The target was a CSD domain-containing protein with the sequence: MSSSLQTGTVKWFNEAKGFGFITPDDGSKDVFVNFNSIQGNRFQSLTEGEKVEFEVVDGPKGPQAQNVVHSAEVAKL

The starting antibody Fv, numbered sequentially along each chain, was: VH: QVQLQESGPGLVKPSQTLSLTCSFSGFSLTDPRSGVGWIRQPSGKGLEWLAHISGRDVTFYNPSLKSRLTISKDTSKNQVSLKITSVTAADTAVYFCAHEDAKTLAFDYWGQGTLVTVSS VL: DIQMTQSTSSLSASVGDRVTITCRASQSVYNRLNWYQQKPGKAVKLLIYYASKLQSGVPSRFSGSGSGTDYTLTISSLQQEDFATYFCQQDLISLLTFGQGTKLEIK

Backbone model:
């Protein structure tokens, strides 16, 4: 796994379209998340208010989240 | 109103490929919130999860069998197929398909199961 | 991998008894635990999801509880139709695993 993870809370996620946003705990700008970046969930879906851990990478439309997992699962990855 | 029914060959010879079909109604595998899983149960034994496919086309396989499993769907026919290559007597079991949904994350509706025997 | 252990493989009880079936996970599953009922010749039935939530159509005598690694299914007053095998299952990670089952038999 990557050496550095951020934490945050799911702001919203549209299951039908497969994307949403995460509000980082450190107060930085909301980060885009696509269903392809969600791990440990066989439906590749998030629920508003979930606590998640993730990495931020530069994407074509700005920063986006990768390796998004529920915070409870991070110790296993 | 969700209903699932497994169909399979009944008897398969060792080294052949086992093909199973799950026919369902009451949901669609174009909906990203729905999925179908396959579970098997050898006689007198517990349940073993095999594979998952969702309306988003995400697939997951039990790693202990991953190289032998292929799950696929035909959304126009409301069917899911599972193939298991190179079968042995250890693959003799009742095979179930079951509905999953993103809300419960559980197998909320199951088929009745179909027995597959691997025997020469 | 998360292993699910039901330490009791068979349990005898009488109609009207309070019955408790236990399930232990090899690591914490954060209430991502489901309970199923299996009878011969019948489709497997979901009873409880998310550790304690009752599936629609399941009688209220069934309840689930627990946290962390230790979970229980309770039948408050056993009925004749409750003699079956009960399985726990975790859905926290993509490798879904079941307990070995607990067969509930008439005494």
């Amino acid at each position: 796994m990557s050496s550095s993870l951020q934490t945050g809370t799911v702001k919203w996620f549209n299951e039908a379209k497969g994307f949403g946003f995460i509000t980082p705990d450190d107060g930085s700008k909301d980060v885009f998340v696509n269903f392809n970046s969600i791990q440990g969930n066989r439906f590749q879906s998030l629920t508003e208010g979930e606590k998640v851990e993730f990495e931020v990478v530069d994407g074509p439309k700005g920063p986006q989240a990768q390796n998004v997992v529920h915070s409870a699962e991070v110790a296993k990855l | 109103q969700v209903q699932l029914q497994e169909s399979g060959p009944g008897l398969v010879k060792p080294s052949q490929t086992l093909s199973l079909t799950c026919s369902f109604s009451g949901f669609s595998l174009t909906d990203p919130r729905s999925g179908v899983g396959w579970i098997r149960q050898p006689s007198g034994k517990g349940l073993e999860w095999l594979a998952h496919i969702s309306g988003r086309d995400v697939t997951f396989y039990n790693p202990s069998l991953k190289s032998r499993l292929t799950i696929s769907k035909d959304t126009s026919k409301n069917q899911v197929s599972l193939k298991i290559t190179s079968v042995t007597a250890a693959d003799t079991a009742v095979y179930f398909c079951a509905h999953e949904d993103a809300k419960t994350l559980a197998f909320d509706y199951w088929g009745q199961g179909t027995l597959v025997t691997v025997s020469s | 991998d998360i292993q699910m252990t039901q330490s009791t493989s068979s349990l005898s009880a009488s109609v009207g008894d309070r019955v408790t079936i236990t399930c232990r996970a090899s690591q914490s599953v954060y209430n991502r635990l489901n309970w199923y009922q299996q009878k011969p010749g019948k489709a497997v039935k979901l009873l409880i999801y998310y550790a304690s939530k009752l599936q629609s159509g399941v009688p209220s005598r069934f309840s689930g509880s627990g946290s962390g690694t230790d979970y229980t299914l309770t039948i408050s007053s056993l009925q004749q139709e409750d003699f079956a095998t009960y399985f726990c299952q975790q859905d926290l990670i993509s490798l879904l695993t079941f307990g070995q089952g607990t067969k509930l038999e008439i005494k």

All structures and binding effects described here were computed, and none was measured.

The first mutant carried VH K103L in CDR-H3, where the lysine had no stable contact with the target. Benchmarked against the starting design, which served as the initial reference, it ranked lower for predicted binding. No reliable pose was obtained, and the contacts did not explain the decline. The swap was not retained.

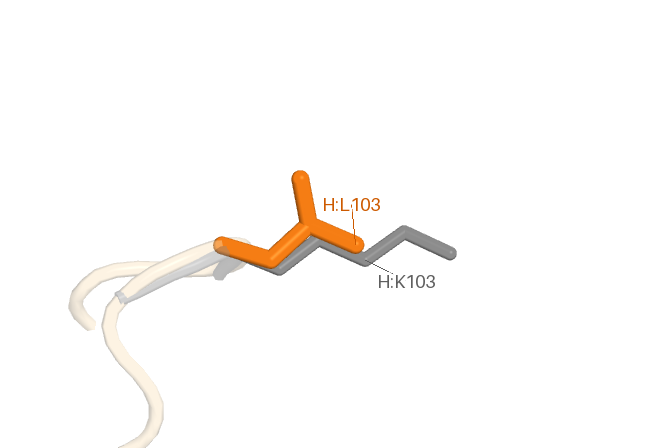
VH K103L is shown with the old side chain in gray and the new one in orange; target residues, blue in other close-ups, are too distant to appear. Each close-up shows one of several predicted models, with close polar atoms joined by dashes; a bond that most other predictions lack is treated as absent in the text.

VH H52Y replaced a CDR-H2 histidine that lay against target R42 and F43 and hydrogen-bonded to the R42 backbone. The swap weakened predicted binding and was discarded. The mutant could not be placed with confidence, but the larger tyrosine ring may have fitted poorly in the space beside these target residues.

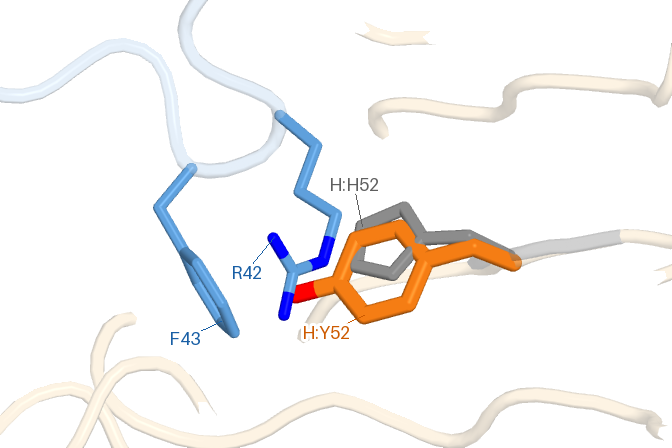
VH H52Y is shown beside target R42 and F43.

VH S54N was combined with VL Y30R/I93S. In the reference, VH S54 (CDR-H2) contacted target F43, VL Y30 (CDR-L1) rested on target A72 and hydrogen-bonded to its backbone, and VL I93 (CDR-L3) grazed target G40. The combination was a large gain for predicted binding and became the reference.

The pose shifted. VL R30 packed against target L5 and V69, formed a salt bridge with E53, and hydrogen-bonded to Q39 and the N67 backbone. VH N54 kept the contact with target F43 and bonded to the R42 backbone, while VL S93 remained marginal. Elsewhere, VH R33 moved from target E15 to T47 and VH L105 reached target H70, whereas VH H52 lost its hydrogen bond and VH R56 left target F35. Arginine's long stem and charged tip plausibly suited this mixed nonpolar and acidic patch, although the mutant did not separate the three swaps.

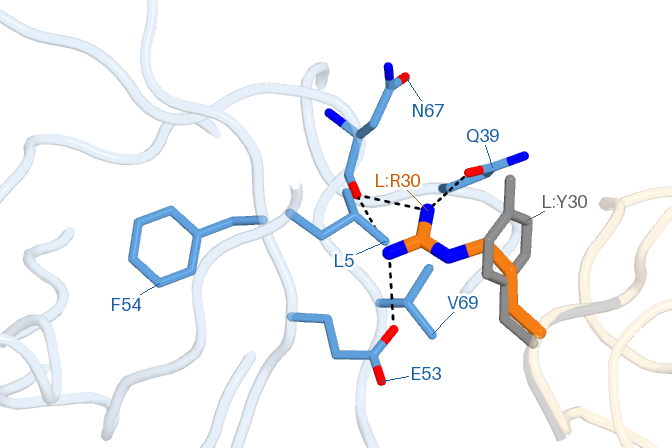
VL Y30R is shown with target L5, Q39, E53, F54, N67 and V69.

VL R30G removed the side chain that engaged target L5, Q39, E53, N67 and V69. Compared with the reference, the mutant ranked far lower for computed binding and was dropped. Glycine made no persistent contact, and the pose shifted, restoring some starting contacts and separating VH L105 from target H70. The arginine therefore appeared to help set the orientation of the whole Fv.

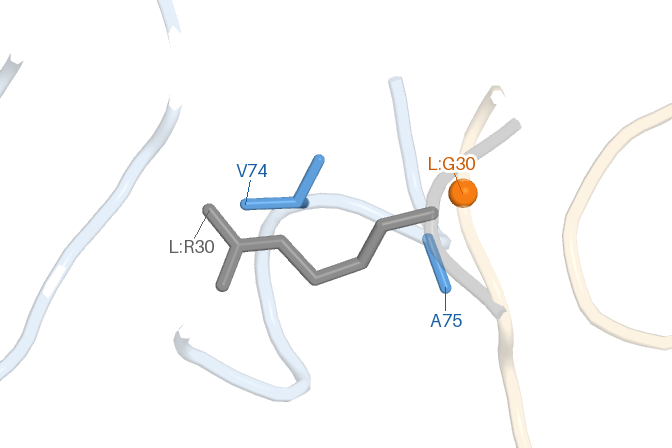
VL R30G is shown with target V74 and A75.

VL D91N neutralized a CDR-L3 aspartate that only brushed target G40 and R42. The swap greatly weakened modelled binding and was not kept. The asparagine stayed near target R42, and the VL S93 backbone gained a hydrogen bond to that residue. However, VH L105 lost its bond to target R42 and its contact with H70, and VL R30 left target L5. Because the swap barely changed size, the negative charge probably mattered, perhaps by complementing target R42.

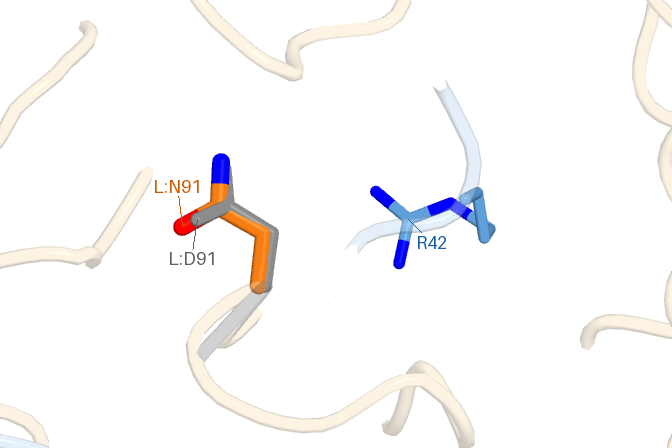
VL D91N is shown next to target R42.

VH K103L was tested on the current reference, in which the lysine lightly touched target H70 and A72. The swap was a gain for predicted binding, and this mutant became the reference. Leucine packed against target E50, A72 and V74, and hydrogen bonds appeared from VH R56 to the target E15 backbone and from VL Y50 to target S71. The same swap had been unfavorable in the starting design, so the intervening change of pose had probably brought a partly nonpolar surface within reach.

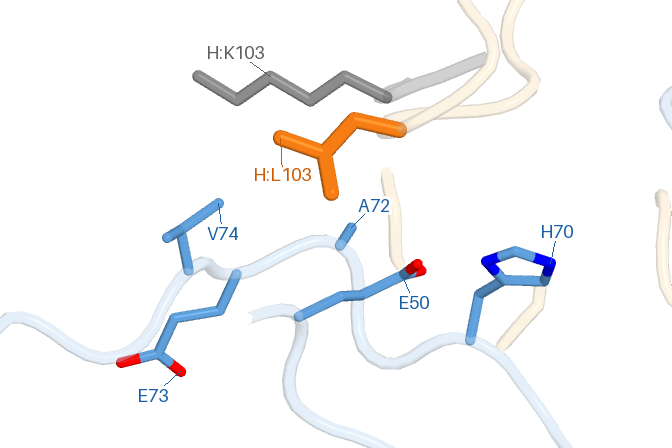
VH K103L is shown with target E50, H70, A72, E73 and V74.

VH R33M/V58F/F60S altered a CDR-H1 arginine that now only skimmed target F43 and T47, together with CDR-H2 residues resting on target Q44 and R42, respectively. Against the reference, the mutant ranked far lower for predicted binding and was set aside. VH M33 remained peripheral and VH F58 contacted target F43 and Q44, but VH S60 scarcely reached target R42, and VH L103 lost target A72. Reduced packing around target R42 was a plausible cause, although the added bulk at VH 58 could also have contributed.

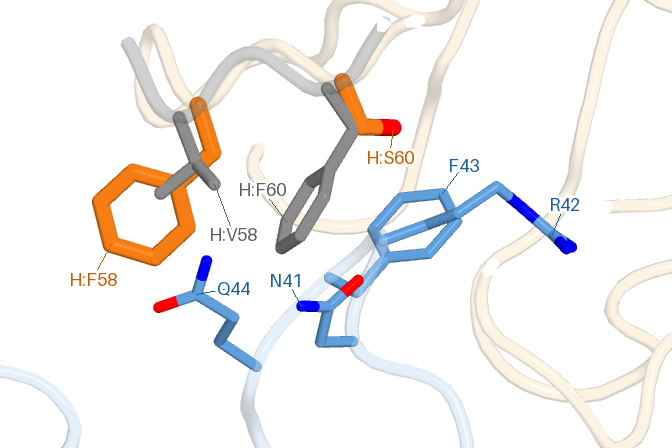
VH V58F/F60S is shown with target N41, R42, F43 and Q44.

The next mutant joined VH L103I to VL R30S/Y50T. VH L103 had contacted target E50, A72 and V74, and VL R30 had engaged target L5, E53, N67 and V69. VL Y50, in CDR-L2, had covered target S71 and A72 and hydrogen-bonded to S71. The swaps sharply weakened computed binding and were rejected. No dependable pose emerged. Loss of the arginine may have sufficed, given the glycine result, but the individual effects were unresolved.

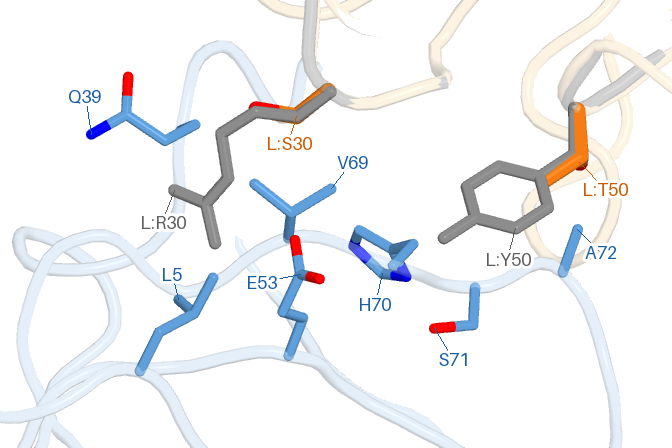
VL R30S/Y50T is shown with target L5, Q39, E53, V69, H70, S71 and A72.

VL R30Y restored the starting tyrosine in place of the arginine that paired with target E53 and contacted L5, N67 and V69. The reversion was a large loss for predicted binding, and arginine was retained. The complex could not be modelled confidently. This single swap suggested that bulk was insufficient here and that the site favored arginine's charge and flexible reach.

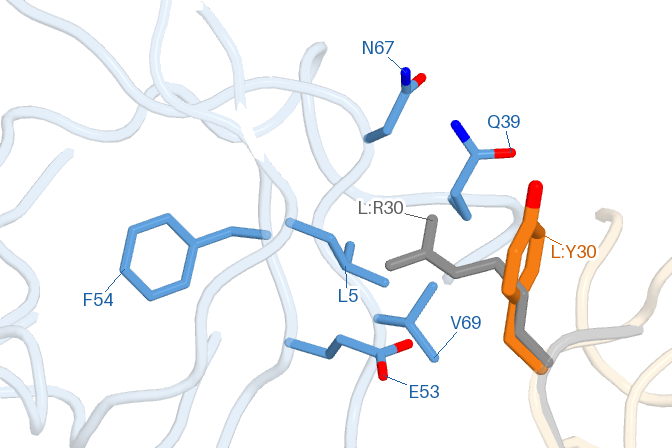
VL R30Y is shown with target L5, Q39, E53, F54, N67 and V69.

VL L92H changed a CDR-L3 leucine that packed against target Q39 and V69 and shared a backbone-to-backbone hydrogen bond with G40. Benchmarked against the reference, the mutant ranked far lower for modelled binding and was not pursued. Its pose was uncertain. A flat, polar imidazole may have matched target V69 less well than leucine did, also disturbing the adjacent backbone pairing.

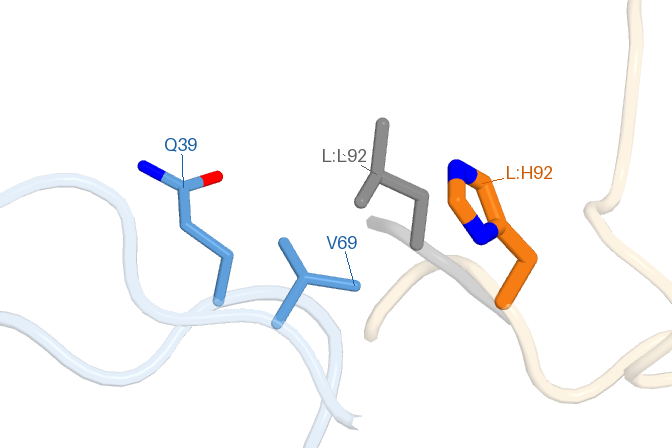
VL L92H is shown beside target Q39 and V69.

VH F60Y/E100D was paired with VL K53G. VH F60 had lain against target R42, and VH E100 (CDR-H3) had formed a salt bridge with target R42 and touched F43. VL K53 (CDR-L2) had contacted target A72 and formed a salt bridge with E73. Together the swaps had little effect on predicted binding, and the reference stood.

VH Y60 packed against target N41 and R42 and hydrogen-bonded to Q44 and the N41 backbone. VH D100 preserved the glutamate's interactions, and VH R33 gained a salt bridge with target E15. Conversely, VL G53 made no lasting contact, and VL Y50 lost its bond to target S71. Gains on VH may have offset losses on VL.

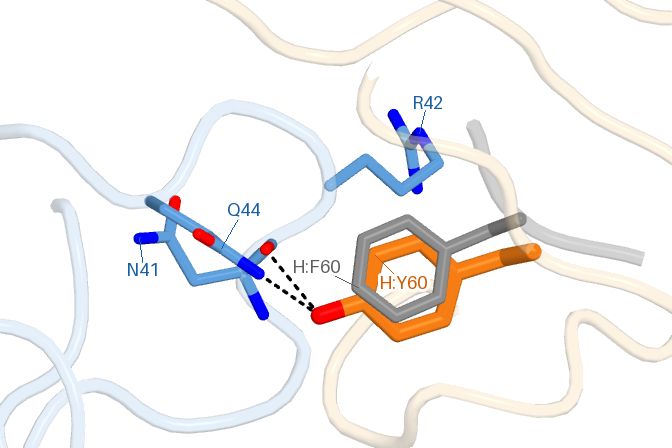
VH F60Y is shown with target N41, R42 and Q44.

VH R33K exchanged the arginine at the fringe of target F43 and T47 for another basic residue. The swap was roughly neutral for computed binding and was not adopted. Lysine formed a salt bridge with target E15 and a hydrogen bond with T47. These contacts brought no evident benefit, possibly because polar groups at the rim of an interface interact about as well with water.

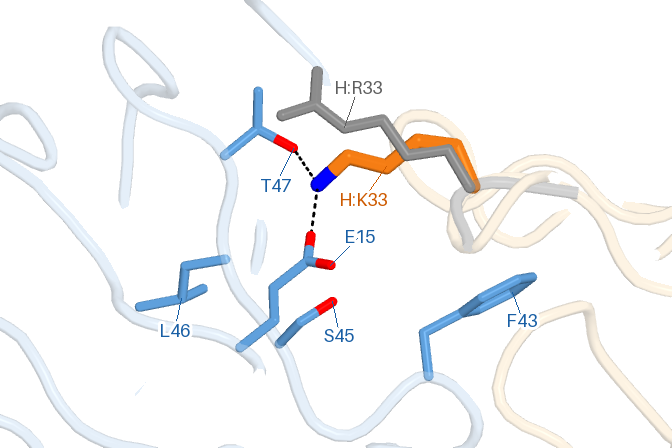
VH R33K is shown with target E15, F43, S45, L46 and T47.

VH G35D/L105I was introduced with VL R32S. VH G35 (CDR-H1) had just reached target F43, while VH L105 (CDR-H3) had packed against target F43 and H70 and bonded to R42 through its own backbone. VL R32 (CDR-L1) had contacted target V69 and hydrogen-bonded to the H70 backbone. Relative to the reference, the mutant ranked far lower for predicted binding and was discarded. Without a trustworthy pose, the cause remained open: a charge beside target F43, altered branching at VH 105 or shortening of VL 32 could each have contributed.

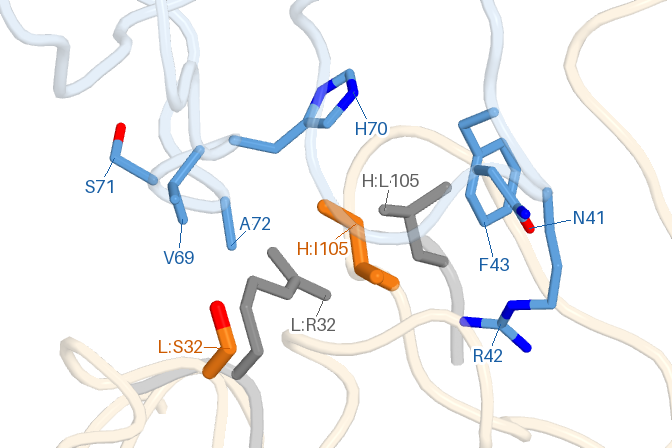
VH L105I and VL R32S are shown with target N41, R42, F43, V69, H70, S71 and A72.

VH N54F/L103F and VL Y50F placed phenylalanine at three sites. VH N54 had bonded to the target R42 backbone and touched F43, VH L103 had rested on target E50, A72 and V74, and VL Y50 had bonded to target S71 and covered A72. The swaps strongly weakened modelled binding and were not carried forward. No convincing pose was found. Phenylalanine's lack of side-chain hydrogen bonding, or crowding at the VH sites, may have been responsible.

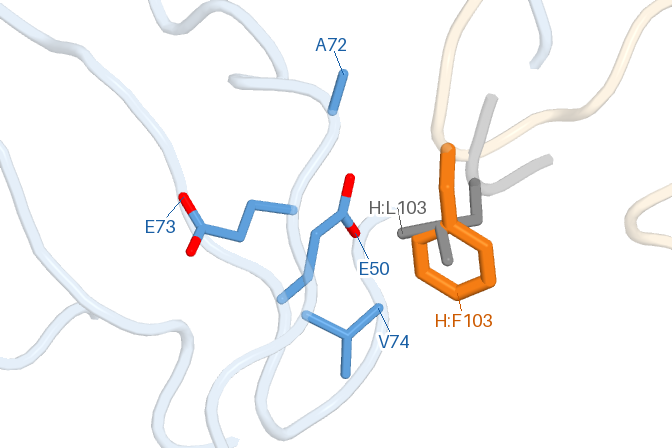
VH L103F is shown with target E50, A72, E73 and V74.

VH L103S/L105S was combined with VL R30G. Between them, the leucines had contacted target F43, E50, H70, A72 and V74, and the arginine had occupied the patch around target E53 and V69. The combination was a large loss for predicted binding, leaving the reference unchanged. The mutant could not be positioned reliably. VL R30G had already been damaging alone, so any further cost of the serines could not be assigned.

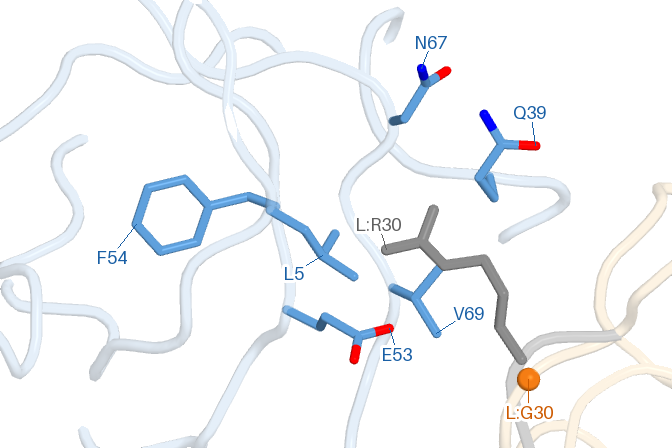
VL R30G is shown with target L5, Q39, E53, F54, N67 and V69.

VH P32D/R56F/L105S involved all three VH loops. The proline had grazed target E15 and F43, the arginine had hydrogen-bonded to the backbones of both, and the leucine side chain had lain against target F43 and H70. Measured against the reference in the model, the mutant ranked far lower for predicted binding and was dropped. VH D32 had no stable partner, and VH F56 only brushed target E15. VH S105 kept the backbone bond to target R42 but lost the packing. The missing nonpolar contact and arginine hydrogen bonds were both likely contributors.

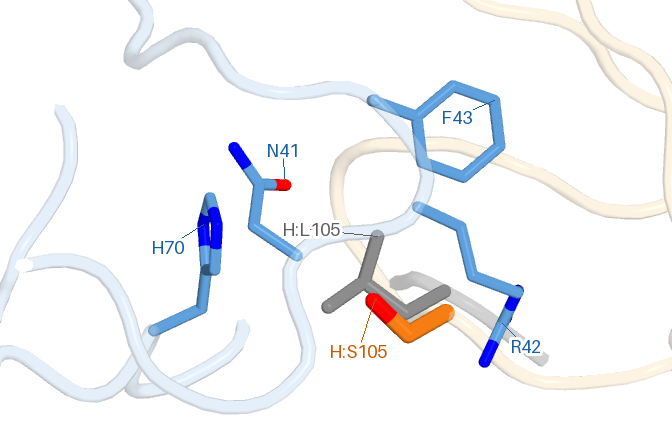
VH L105S is shown with target N41, R42, F43 and H70.

VH R33L/F60Q/L103V replaced the arginine bordering target F43 and T47, the phenylalanine on target R42, and the leucine on target E50, A72 and V74. The swaps left predicted binding about the same and were not adopted. VH L33 stayed marginal, VH Q60 still packed against target R42, and VH V103 contacted target A72, E73 and V74. VH H52 replaced VH N54 in bonding to the target R42 backbone, and VL Y50 lost its bond to target S71. Largely preserved packing probably explained the tolerance.

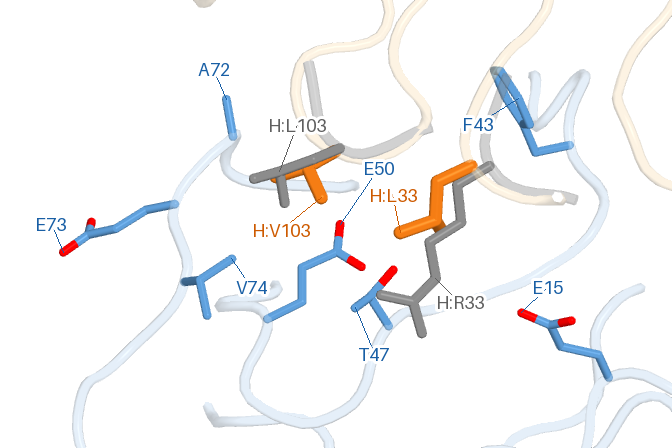
VH R33L/L103V is shown with target E15, F43, T47, E50, A72, E73 and V74.

The best design overall carried VH S54N/K103L and VL Y30R/I93S. It ranked far above the starting Fv for predicted binding, and its interface was modelled with confidence. Its sequence was: VH: QVQLQESGPGLVKPSQTLSLTCSFSGFSLTDPRSGVGWIRQPSGKGLEWLAHINGRDVTFYNPSLKSRLTISKDTSKNQVSLKITSVTAADTAVYFCAHEDALTLAFDYWGQGTLVTVSS VL: DIQMTQSTSSLSASVGDRVTITCRASQSVRNRLNWYQQKPGKAVKLLIYYASKLQSGVPSRFSGSGSGTDYTLTISSLQQEDFATYFCQQDLSSLLTFGQGTKLEIK

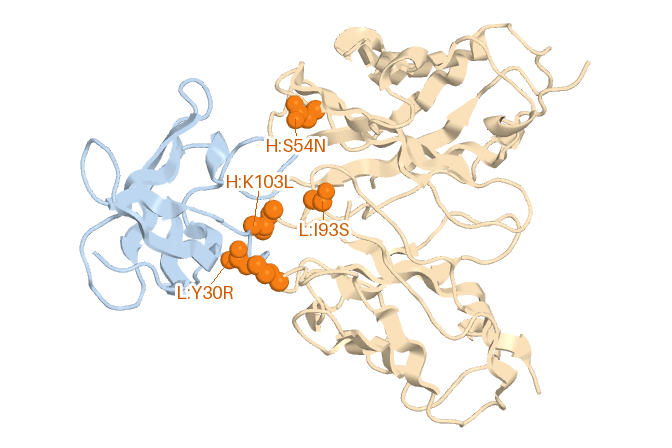
The final complex is shown with the target in pale blue, the Fv in pale orange and the side chains that differ from the start as orange spheres.

Overall, the predictions favored a binder that enclosed target R42 and F43 while also gripping the region around E53 and the stretch from V69 to V74. The R42 and F43 loop was held by VH H52, N54, R56, F60, E100, A102 and L105 and by VL L96, which supplied packing, backbone hydrogen bonds and a countercharge. Acidic residues at VH 100 and VL 91 appeared to suit it, as did a side chain at VH 60 long enough to lie against target R42. Tyrosine and glutamine at VH 60 and aspartate at VH 100 were tolerated within combined mutants.

The best-supported preference was for arginine at VL 30, pairing with target E53 and lying across L5 and V69, alongside leucine at VL 92. In that pose, a modest aliphatic residue at VH 103 suited target A72 and V74, while VL R32, Y49, Y50 and K53 lined the same segment. VH 33 appeared comparatively permissive. The predictions disfavored glycine or tyrosine at VL 30, asparagine at VL 91, histidine at VL 92 and, in the starting design, tyrosine at VH 52. Serine at VH 60 or VH 105 also accompanied large predicted losses, although only in combination with other swaps.